# Minibinder variants against a gammaproteobacterial antibiotic biosynthesis monooxygenase

Target sequence: MLGIVAVLQAQAGKGDALAAEMNKIAAEVRKEEGNHAYNVHQSLDDKDVVMIYEQYTDQAALEAHRENMKGLGGGLKDLLAGRPDVKLFQLAQ

Starting binder sequence: SFSFRLLEAIDLDSDDFAGDTMFFEYMLQLAKNNPEALEELMEEVKELMEEFEKRELNDDQREFYEFLKEFYEELEEIERRRQQ

Co-folded model of the target and the binder:
Amino acid sequence: MLGIVAVLQAQAGKGDALAAEMNKIAAEVRKEEGNHAYNVHQSLDDKDVVMIYEQYTDQAALEAHRENMKGLGGGLKDLLAGRPDVKLFQLAQ
Amino acid sequence: SFSFRLLEAIDLDSDDFAGDTMFFEYMLQLAKNNPEALEELMEEVKELMEEFEKRELNDDQREFYEFLKEFYEELEEIERRRQQ
């Protein structure tokens, strides 16, 4: 089980729009057999910072997620400011 | 190793690479502690960069090309640290 913490920086003043768009994407991602979580959060200190917690069965599930994303996320370039900060975790047990 | 090729996975004629950038970060995290995967990713990113270099790029494609250069430099740094 892979865990992912992805921190996204929105363009100035676009944090609410980014969170809304990511929630639309989340609804589609949760339909993936290999997805176990896709939870969108906004920073309490800066609403232009959005964090997504994700879980996938394994690397194959993550690659299937990439394929499904090809039809999603149009317009994200106009909401994002810079590179995502991503951390990958293995479920500890 | 990954189950796909970047030249086949990336639409070089696209005008929006935000989703690709996200996935590249996922690939980076998968490759950091796997020398064979890291080498594969470096080769494929370099190959992708070479394809962009053969083209006249619009602003969106140029921005993604600049990201690829930075991403490749980061992979090189990880490879150097691993060899120390």

All structures and binding changes described here are computational predictions, not experimental observations.

## 1. Y26T

The Y26T mutation seemed to do nothing to predicted binding relative to the starting design, the initial reference. In the binder's first helix, Tyr26 had rested against target Ile4, Leu62 and Val86 and hydrogen-bonded to Glu54; threonine reached only Leu62. New contacts from binder Asp16 and Thr21 may have offset the loss. The reference was unchanged.

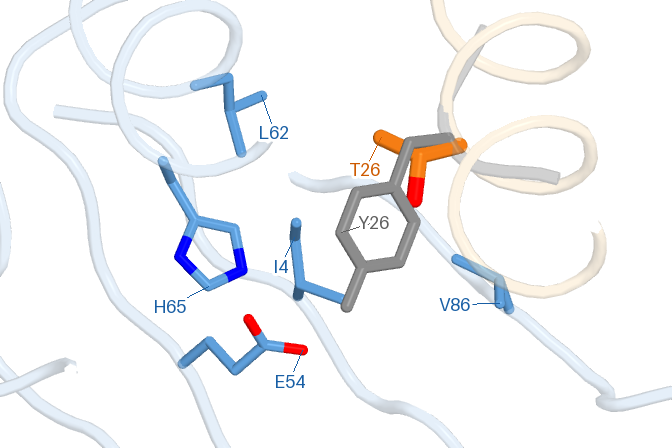
Y26T, with the old side chain in gray, the new one in orange, and target Ile4, Glu54, Leu62, His65 and Val86 in blue. Dashes in these pictures mark polar contacts in a single prediction; some don't hold up in repeat predictions, and the text doesn't count them.

## 2. A18F

With A18F, predicted binding to the target got better. Ala18, in the first helix, had touched target Leu76 and Lys77, whereas phenylalanine reached target Leu8, Met22, Met69, Leu76 and Leu80. The ring probably filled a hydrophobic pocket that a methyl group left largely empty, outweighing the hydrogen bonds lost from binder Ser1 and Ser3. This variant became the reference.

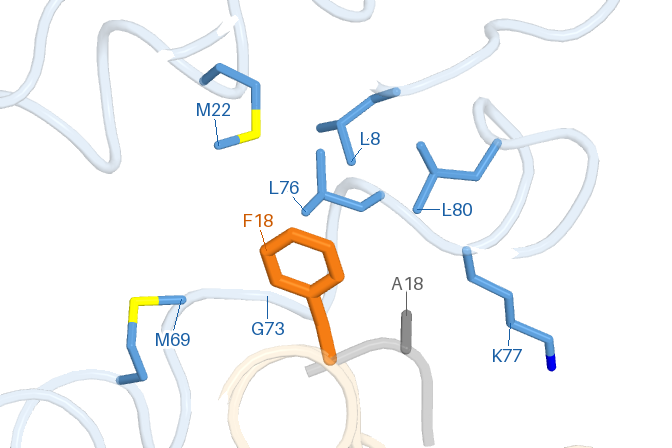
A18F among target Leu8, Met22, Met69, Gly73, Leu76, Lys77 and Leu80.

## 3. D16F/M22Y

With D16F/M22Y, the modelled complex seemed far more loosely bound. The binder's loop residue Asp16 had hydrogen-bonded to the backbone of target Gly73 and Gly74, and its first-helix Met22 had touched target Pro84. The variant could not be placed reliably, so its contacts are unknown and neither mutation can be singled out. Both were dropped.

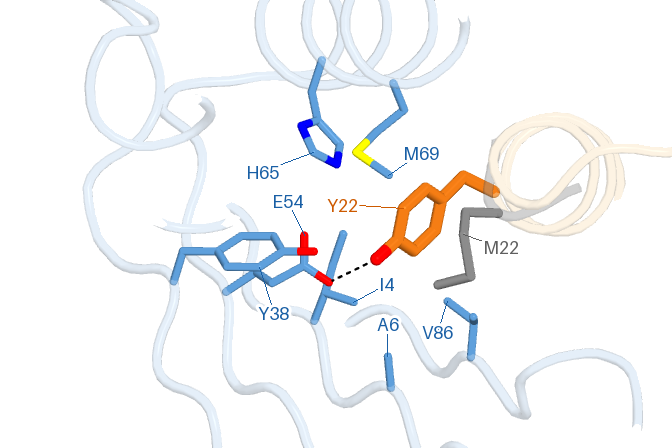
M22Y near target Ile4, Ala6, Tyr38, Glu54, His65, Met69 and Val86.

## 4. F67L

When F67L was introduced, the predicted complex was weaker. Phe67, in the binder's third helix, lay against target Arg83, and so did leucine. A flat aromatic ring may suit arginine's guanidinium group better than an aliphatic chain does. Phe67 stayed.

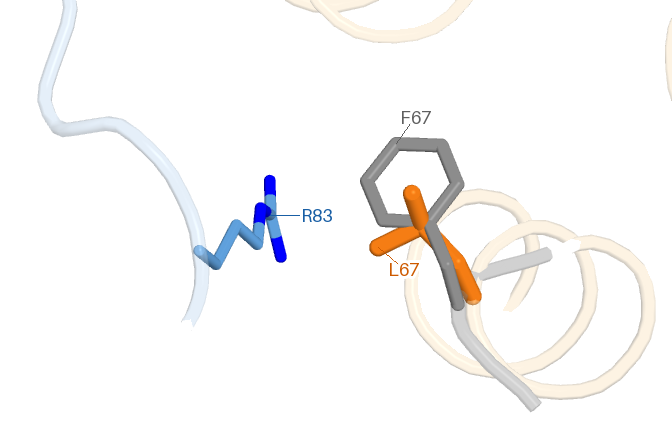
F67L beside target Arg83.

## 5. E25D

With E25D, the binder was predicted to hold the target much less firmly. Glu25, in the first helix, had formed a salt bridge with target Arg83 and touched Val86. Aspartate keeps the charge but is shorter and less favorable in a helix. Either might matter, though no dependable binding pose emerged to show it. Glu25 was retained.

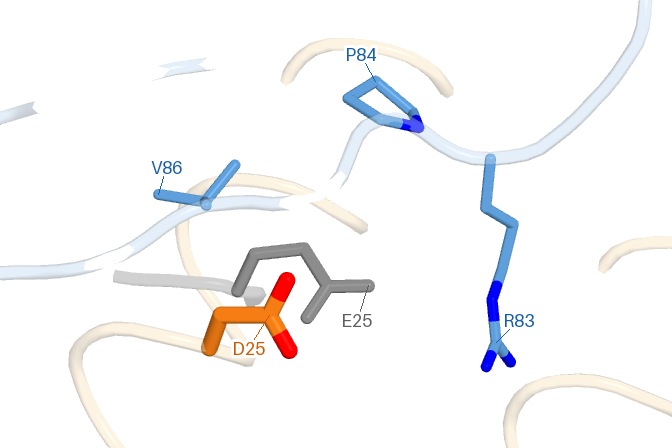
E25D near target Arg83, Pro84 and Val86.

## 6. F2V/M27L

The F2V/M27L variant was predicted to engage the target far less strongly than the reference did. Phe2, in the binder's N-terminal loop, had leaned on target Gln59, while first-helix Met27 only grazed Gln59 and Leu62. Neither replacement kept a consistent contact, but such modest losses hardly explain so large a drop. The pair was discarded.

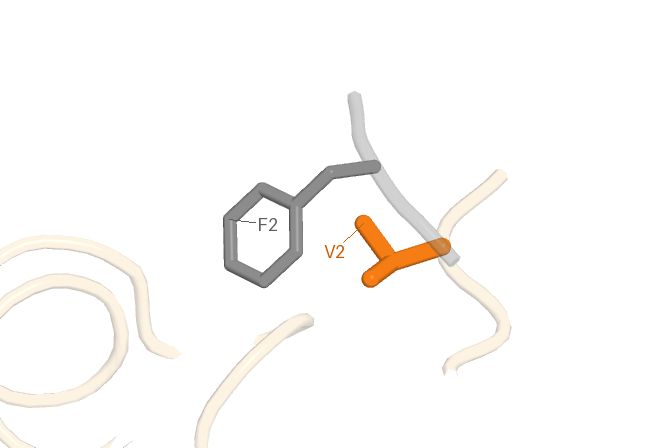
F2V, with the old binder overlaid on the new pose and no target residue close enough to draw.

## 7. Y26N

The Y26N mutation seemed to hurt predicted binding badly. Asparagine touched only target Leu62, giving up Ile4, Val86 and the hydrogen bond to Glu54, and binder Gln29 also lost its packing against Val86. A short polar side chain probably covers this mostly nonpolar patch poorly, although threonine had been tolerated in the starting design. Tyr26 stayed.

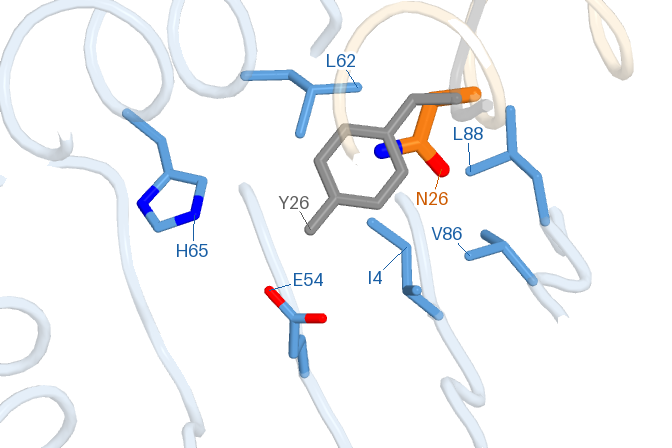
Y26N with target Ile4, Glu54, Leu62, His65, Val86 and Leu88.

## 8. T21M/Y26N

When it came to T21M/Y26N, computed binding got much worse. First-helix Thr21 had touched target Pro84, but methionine found no lasting partner, and Asn26 again reached only Leu62. Since Y26N was already very costly alone, the result said little about T21M. Neither was kept.

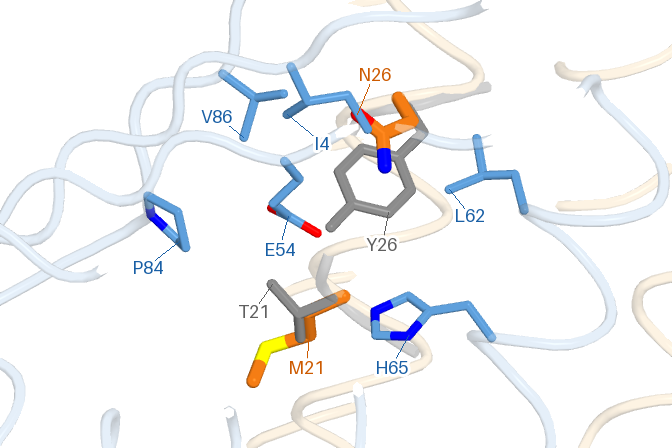
T21M/Y26N with target Ile4, Glu54, Leu62, His65, Pro84 and Val86.

## 9. F67M

With F67M, the complex seemed more loosely bound in the model. Methionine still met target Arg83, as phenylalanine and leucine had. A second non-aromatic replacement falling short suggested that the ring itself mattered. The reference stood.

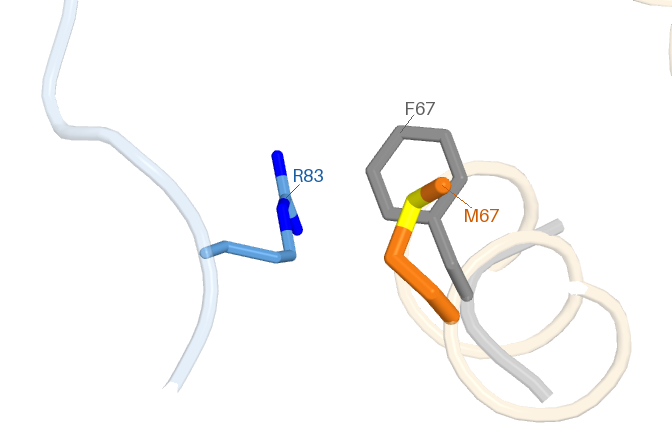
F67M beside target Arg83.

## 10. F2I/D16A

When F2I/D16A was introduced, the predicted complex was far weaker. The mutations replaced the binder's Phe2, which had touched target Gln59, and Asp16, whose carboxylate could accept hydrogen bonds from the backbone at target Gly73 and Gly74. Alanine offers no such acceptor, but the pose was too uncertain to assign a cause. Both were dropped.

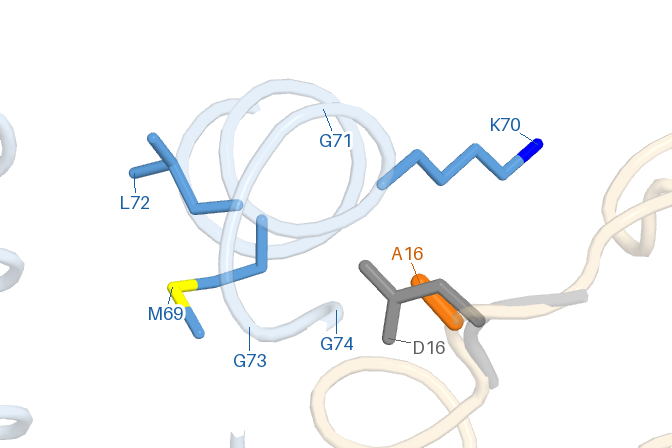
D16A near the target stretch from Met69 to Gly74.

## 11. E25F/E74K

With E25F/E74K, the binder was expected to hold the target less firmly. Binder Glu25 and third-helix Glu74 had both formed salt bridges with target Arg83. Phe25 instead lay against target Pro84 and Val86, while Lys74, now matching the arginine's charge, made no stable contact. The ring's packing and a new bridge from binder Glu70 to Arg83 may have cushioned the loss. The glutamates were retained.

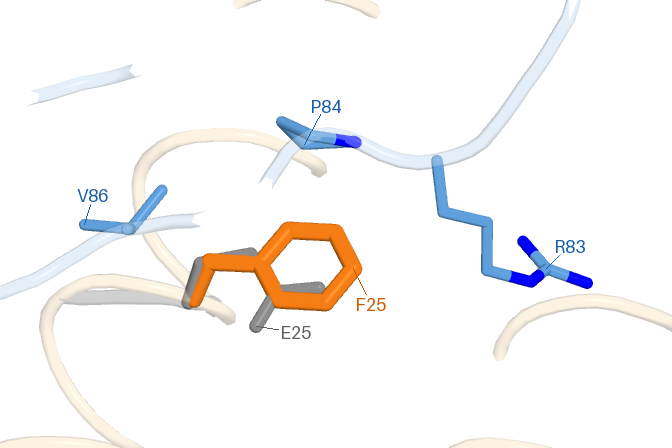
E25F with target Arg83, Pro84 and Val86.

## 12. D16P

The D16P variant was predicted to engage the target far less strongly than the reference did. No trustworthy pose was obtained. Proline cannot reproduce aspartate's side-chain hydrogen bonding at target Gly73 and Gly74, and it may also have distorted the binder's loop. Asp16 stayed.

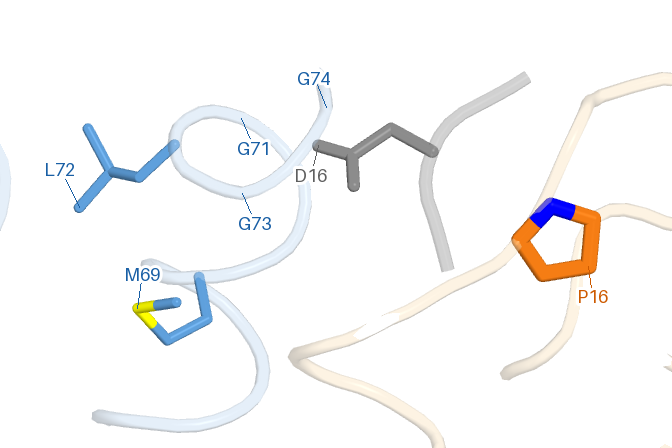
D16P near target Met69, Gly71, Leu72, Gly73 and Gly74.

## 13. D16S/Y26E

The D16S/Y26E pair seemed to hurt greatly in the prediction. Ser16 kept the hydrogen bond to target Gly73 but not to Gly74. Glu26 touched only target Leu62 and put a negative charge where tyrosine had bonded to the acidic Glu54. Binder Phe23 and Leu30 lost contacts too, suggesting a wider loosening along the first helix. Neither mutation was kept.

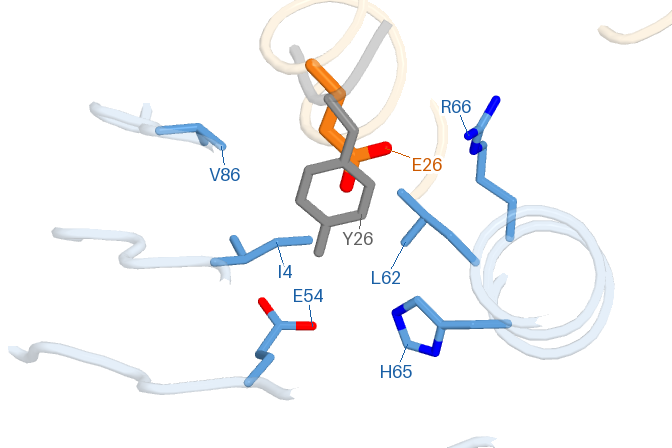
Y26E with target Ile4, Glu54, Leu62, His65, Arg66 and Val86.

## 14. F18S

When it came to F18S, predicted binding got much worse. Serine touched target Leu76 and hydrogen-bonded to the backbone of Lys77, but lost target Leu8, Met22, Met69 and Leu80. Binder Asp16 also shifted away from target Gly73. The new hydrogen bond apparently could not replace a buried ring, and Phe18 remained.

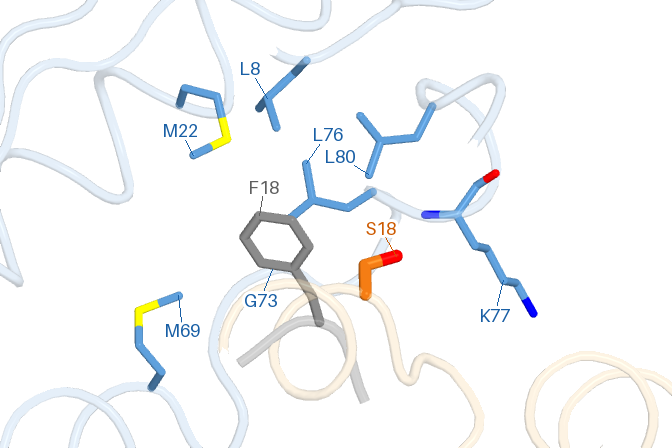
F18S among target Leu8, Met22, Met69, Gly73, Leu76, Lys77 and Leu80.

## 15. A9L/F67Y

With A9L/F67Y, the modelled complex seemed more tightly bound. In the binder's loop, Ala9 had made a backbone hydrogen bond to target Lys70; Leu9 made one to Arg66 instead and laid its side chain against that residue. Tyr67 kept an aromatic ring against target Arg83. Either mutation could have supplied the gain, as neither was tested alone. Both were carried into the new reference.

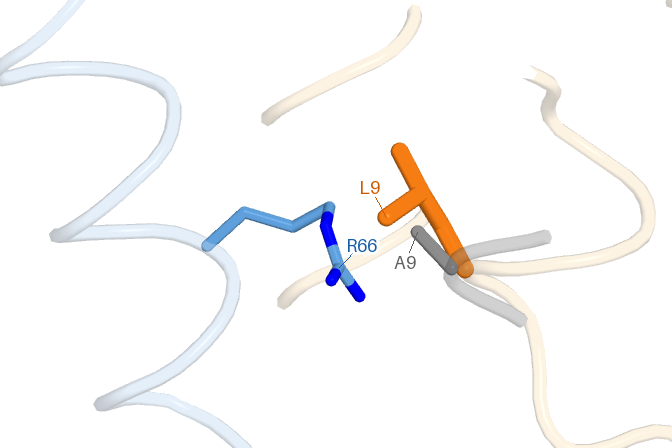
A9L beside target Arg66.

## 16. Y26T/L30M

When Y26T/L30M was introduced, the computed complex was much weaker. Thr26 touched only target Leu88, losing tyrosine's contacts with Ile4, Glu54, Leu62, His65 and Val86. One turn along the helix, Met30 kept leucine's partners, target Gln59 and Leu88. The contacts pointed toward position 26, but Y26T had been neutral earlier, so L30M or the changed background may have contributed. The pair was discarded.

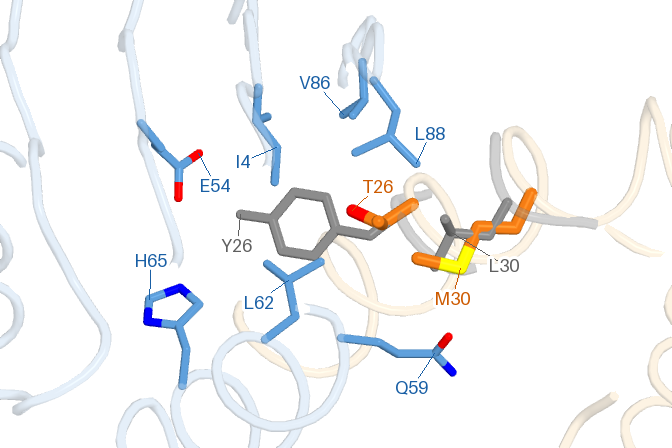
Y26T/L30M with target Ile4, Glu54, Gln59, Leu62, His65, Val86 and Leu88.

## 17. M22I/Q29E

With M22I/Q29E, the binder was predicted to hold the target much less firmly. Binder Ile22 touched target Pro84 as methionine had. Glu29, in the same helix, still met target Val86 and Leu88 and gained a salt bridge with Lys87, but lost glutamine's hydrogen bond to the Val86 backbone. That loss, or binder Lys32 now sitting near the like-charged Lys87, may have outweighed the bridge, though M22I could also be responsible. The reference stood.

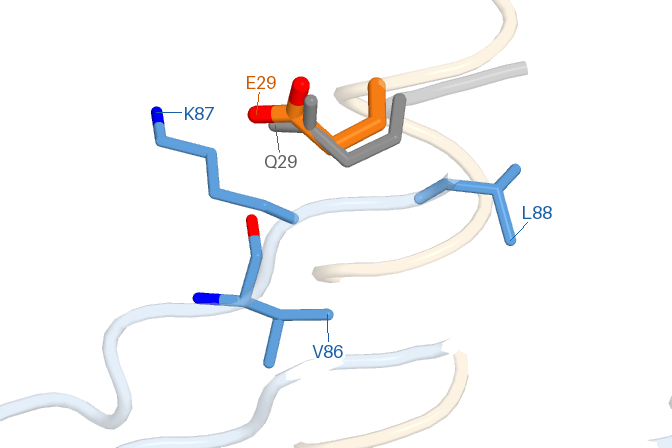
Q29E with target Val86, Lys87 and Leu88.

## 18. S3N/Y26T

The S3N/Y26T variant was predicted to engage the target far less strongly than the reference did. Binder Ser3 had only brushed target Glu63, and asparagine made no persistent contact. Thr26 merely skimmed target Ile4, Leu62, Val86 and Leu88, and binder Leu30 lost target Gln59. Tyrosine plausibly mattered more in this background than in the starting design, although S3N was not tested separately. Neither was kept.

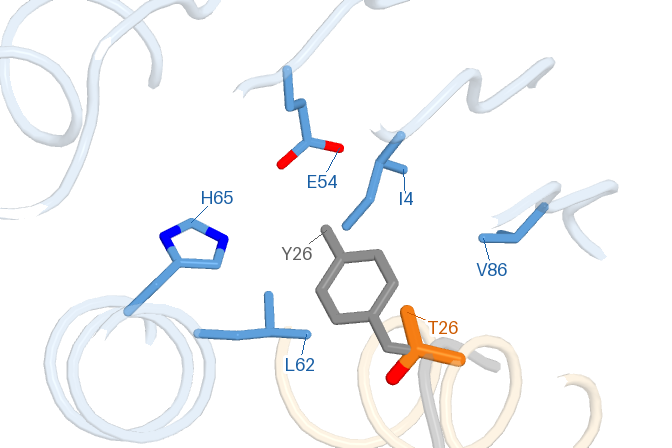
Y26T with target Ile4, Glu54, Leu62, His65 and Val86.

## 19. F4N

The F4N mutation seemed to make no difference to predicted binding. Phe4, in the binder's N-terminal loop, had rested against target Glu63, whereas asparagine had no regular partner. A ring lying against an acidic side chain probably contributed little. The reference was unchanged.

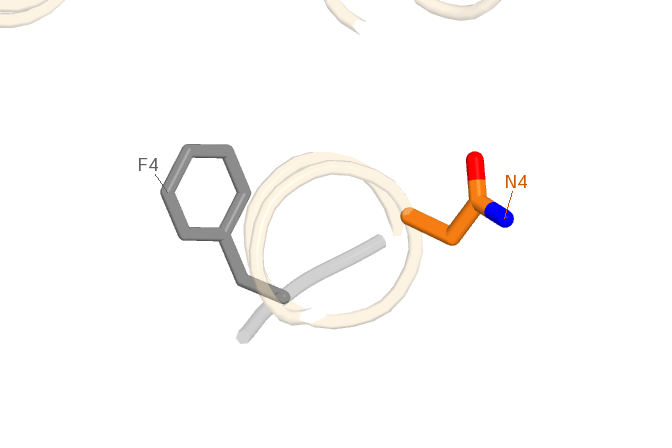
F4N, with the old binder overlaid on the new pose and no target residue near enough to show.

## The final design and what the target wants

The best design was variant 15, carrying A9L/A18F/F67Y. It had a confidently modelled interface and was predicted to bind far better than the starting design.

Final binder sequence: SFSFRLLELIDLDSDDFFGDTMFFEYMLQLAKNNPEALEELMEEVKELMEEFEKRELNDDQREFYEYLKEFYEELEEIERRRQQ

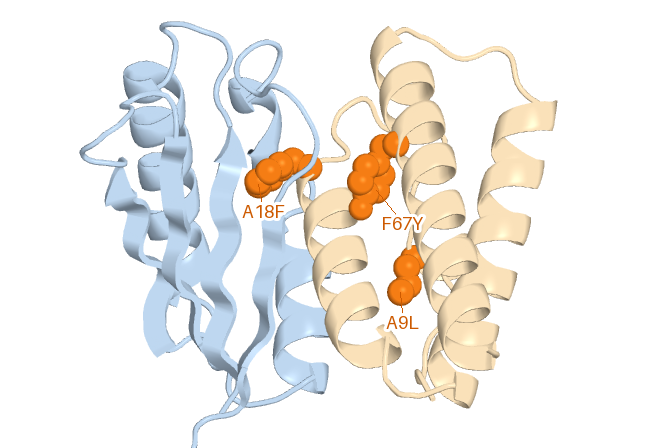
The final complex, with the target in pale blue, the binder in pale orange and the side chains that differ from the start as orange spheres.

The predictions favored two aromatic anchors on the binder's first helix. Phe18, the clearest case, filled the pocket of target Leu8, Met22, Met69, Leu76 and Leu80. Tyr26 covered target Ile4, Leu62, His65 and Val86 while hydrogen-bonding to Glu54. Smaller polar residues there were tolerated only in the starting design, where threonine was neutral.

Around target Arg83, the predictions favored an aromatic ring at binder position 67 and glutamates at 25 and 74. They also supported keeping binder Asp16 against the backbone of target Gly73 and Gly74. Evidence for binder Gln29 at target Val86, Leu9 at target Arg66 and the binder's Glu74 came only from paired mutations, while binder Phe4 appeared dispensable.

The predictions argued against small polar residues at binder position 18, asparagine at 26, aspartate at 25, proline at 16, and leucine or methionine at 67.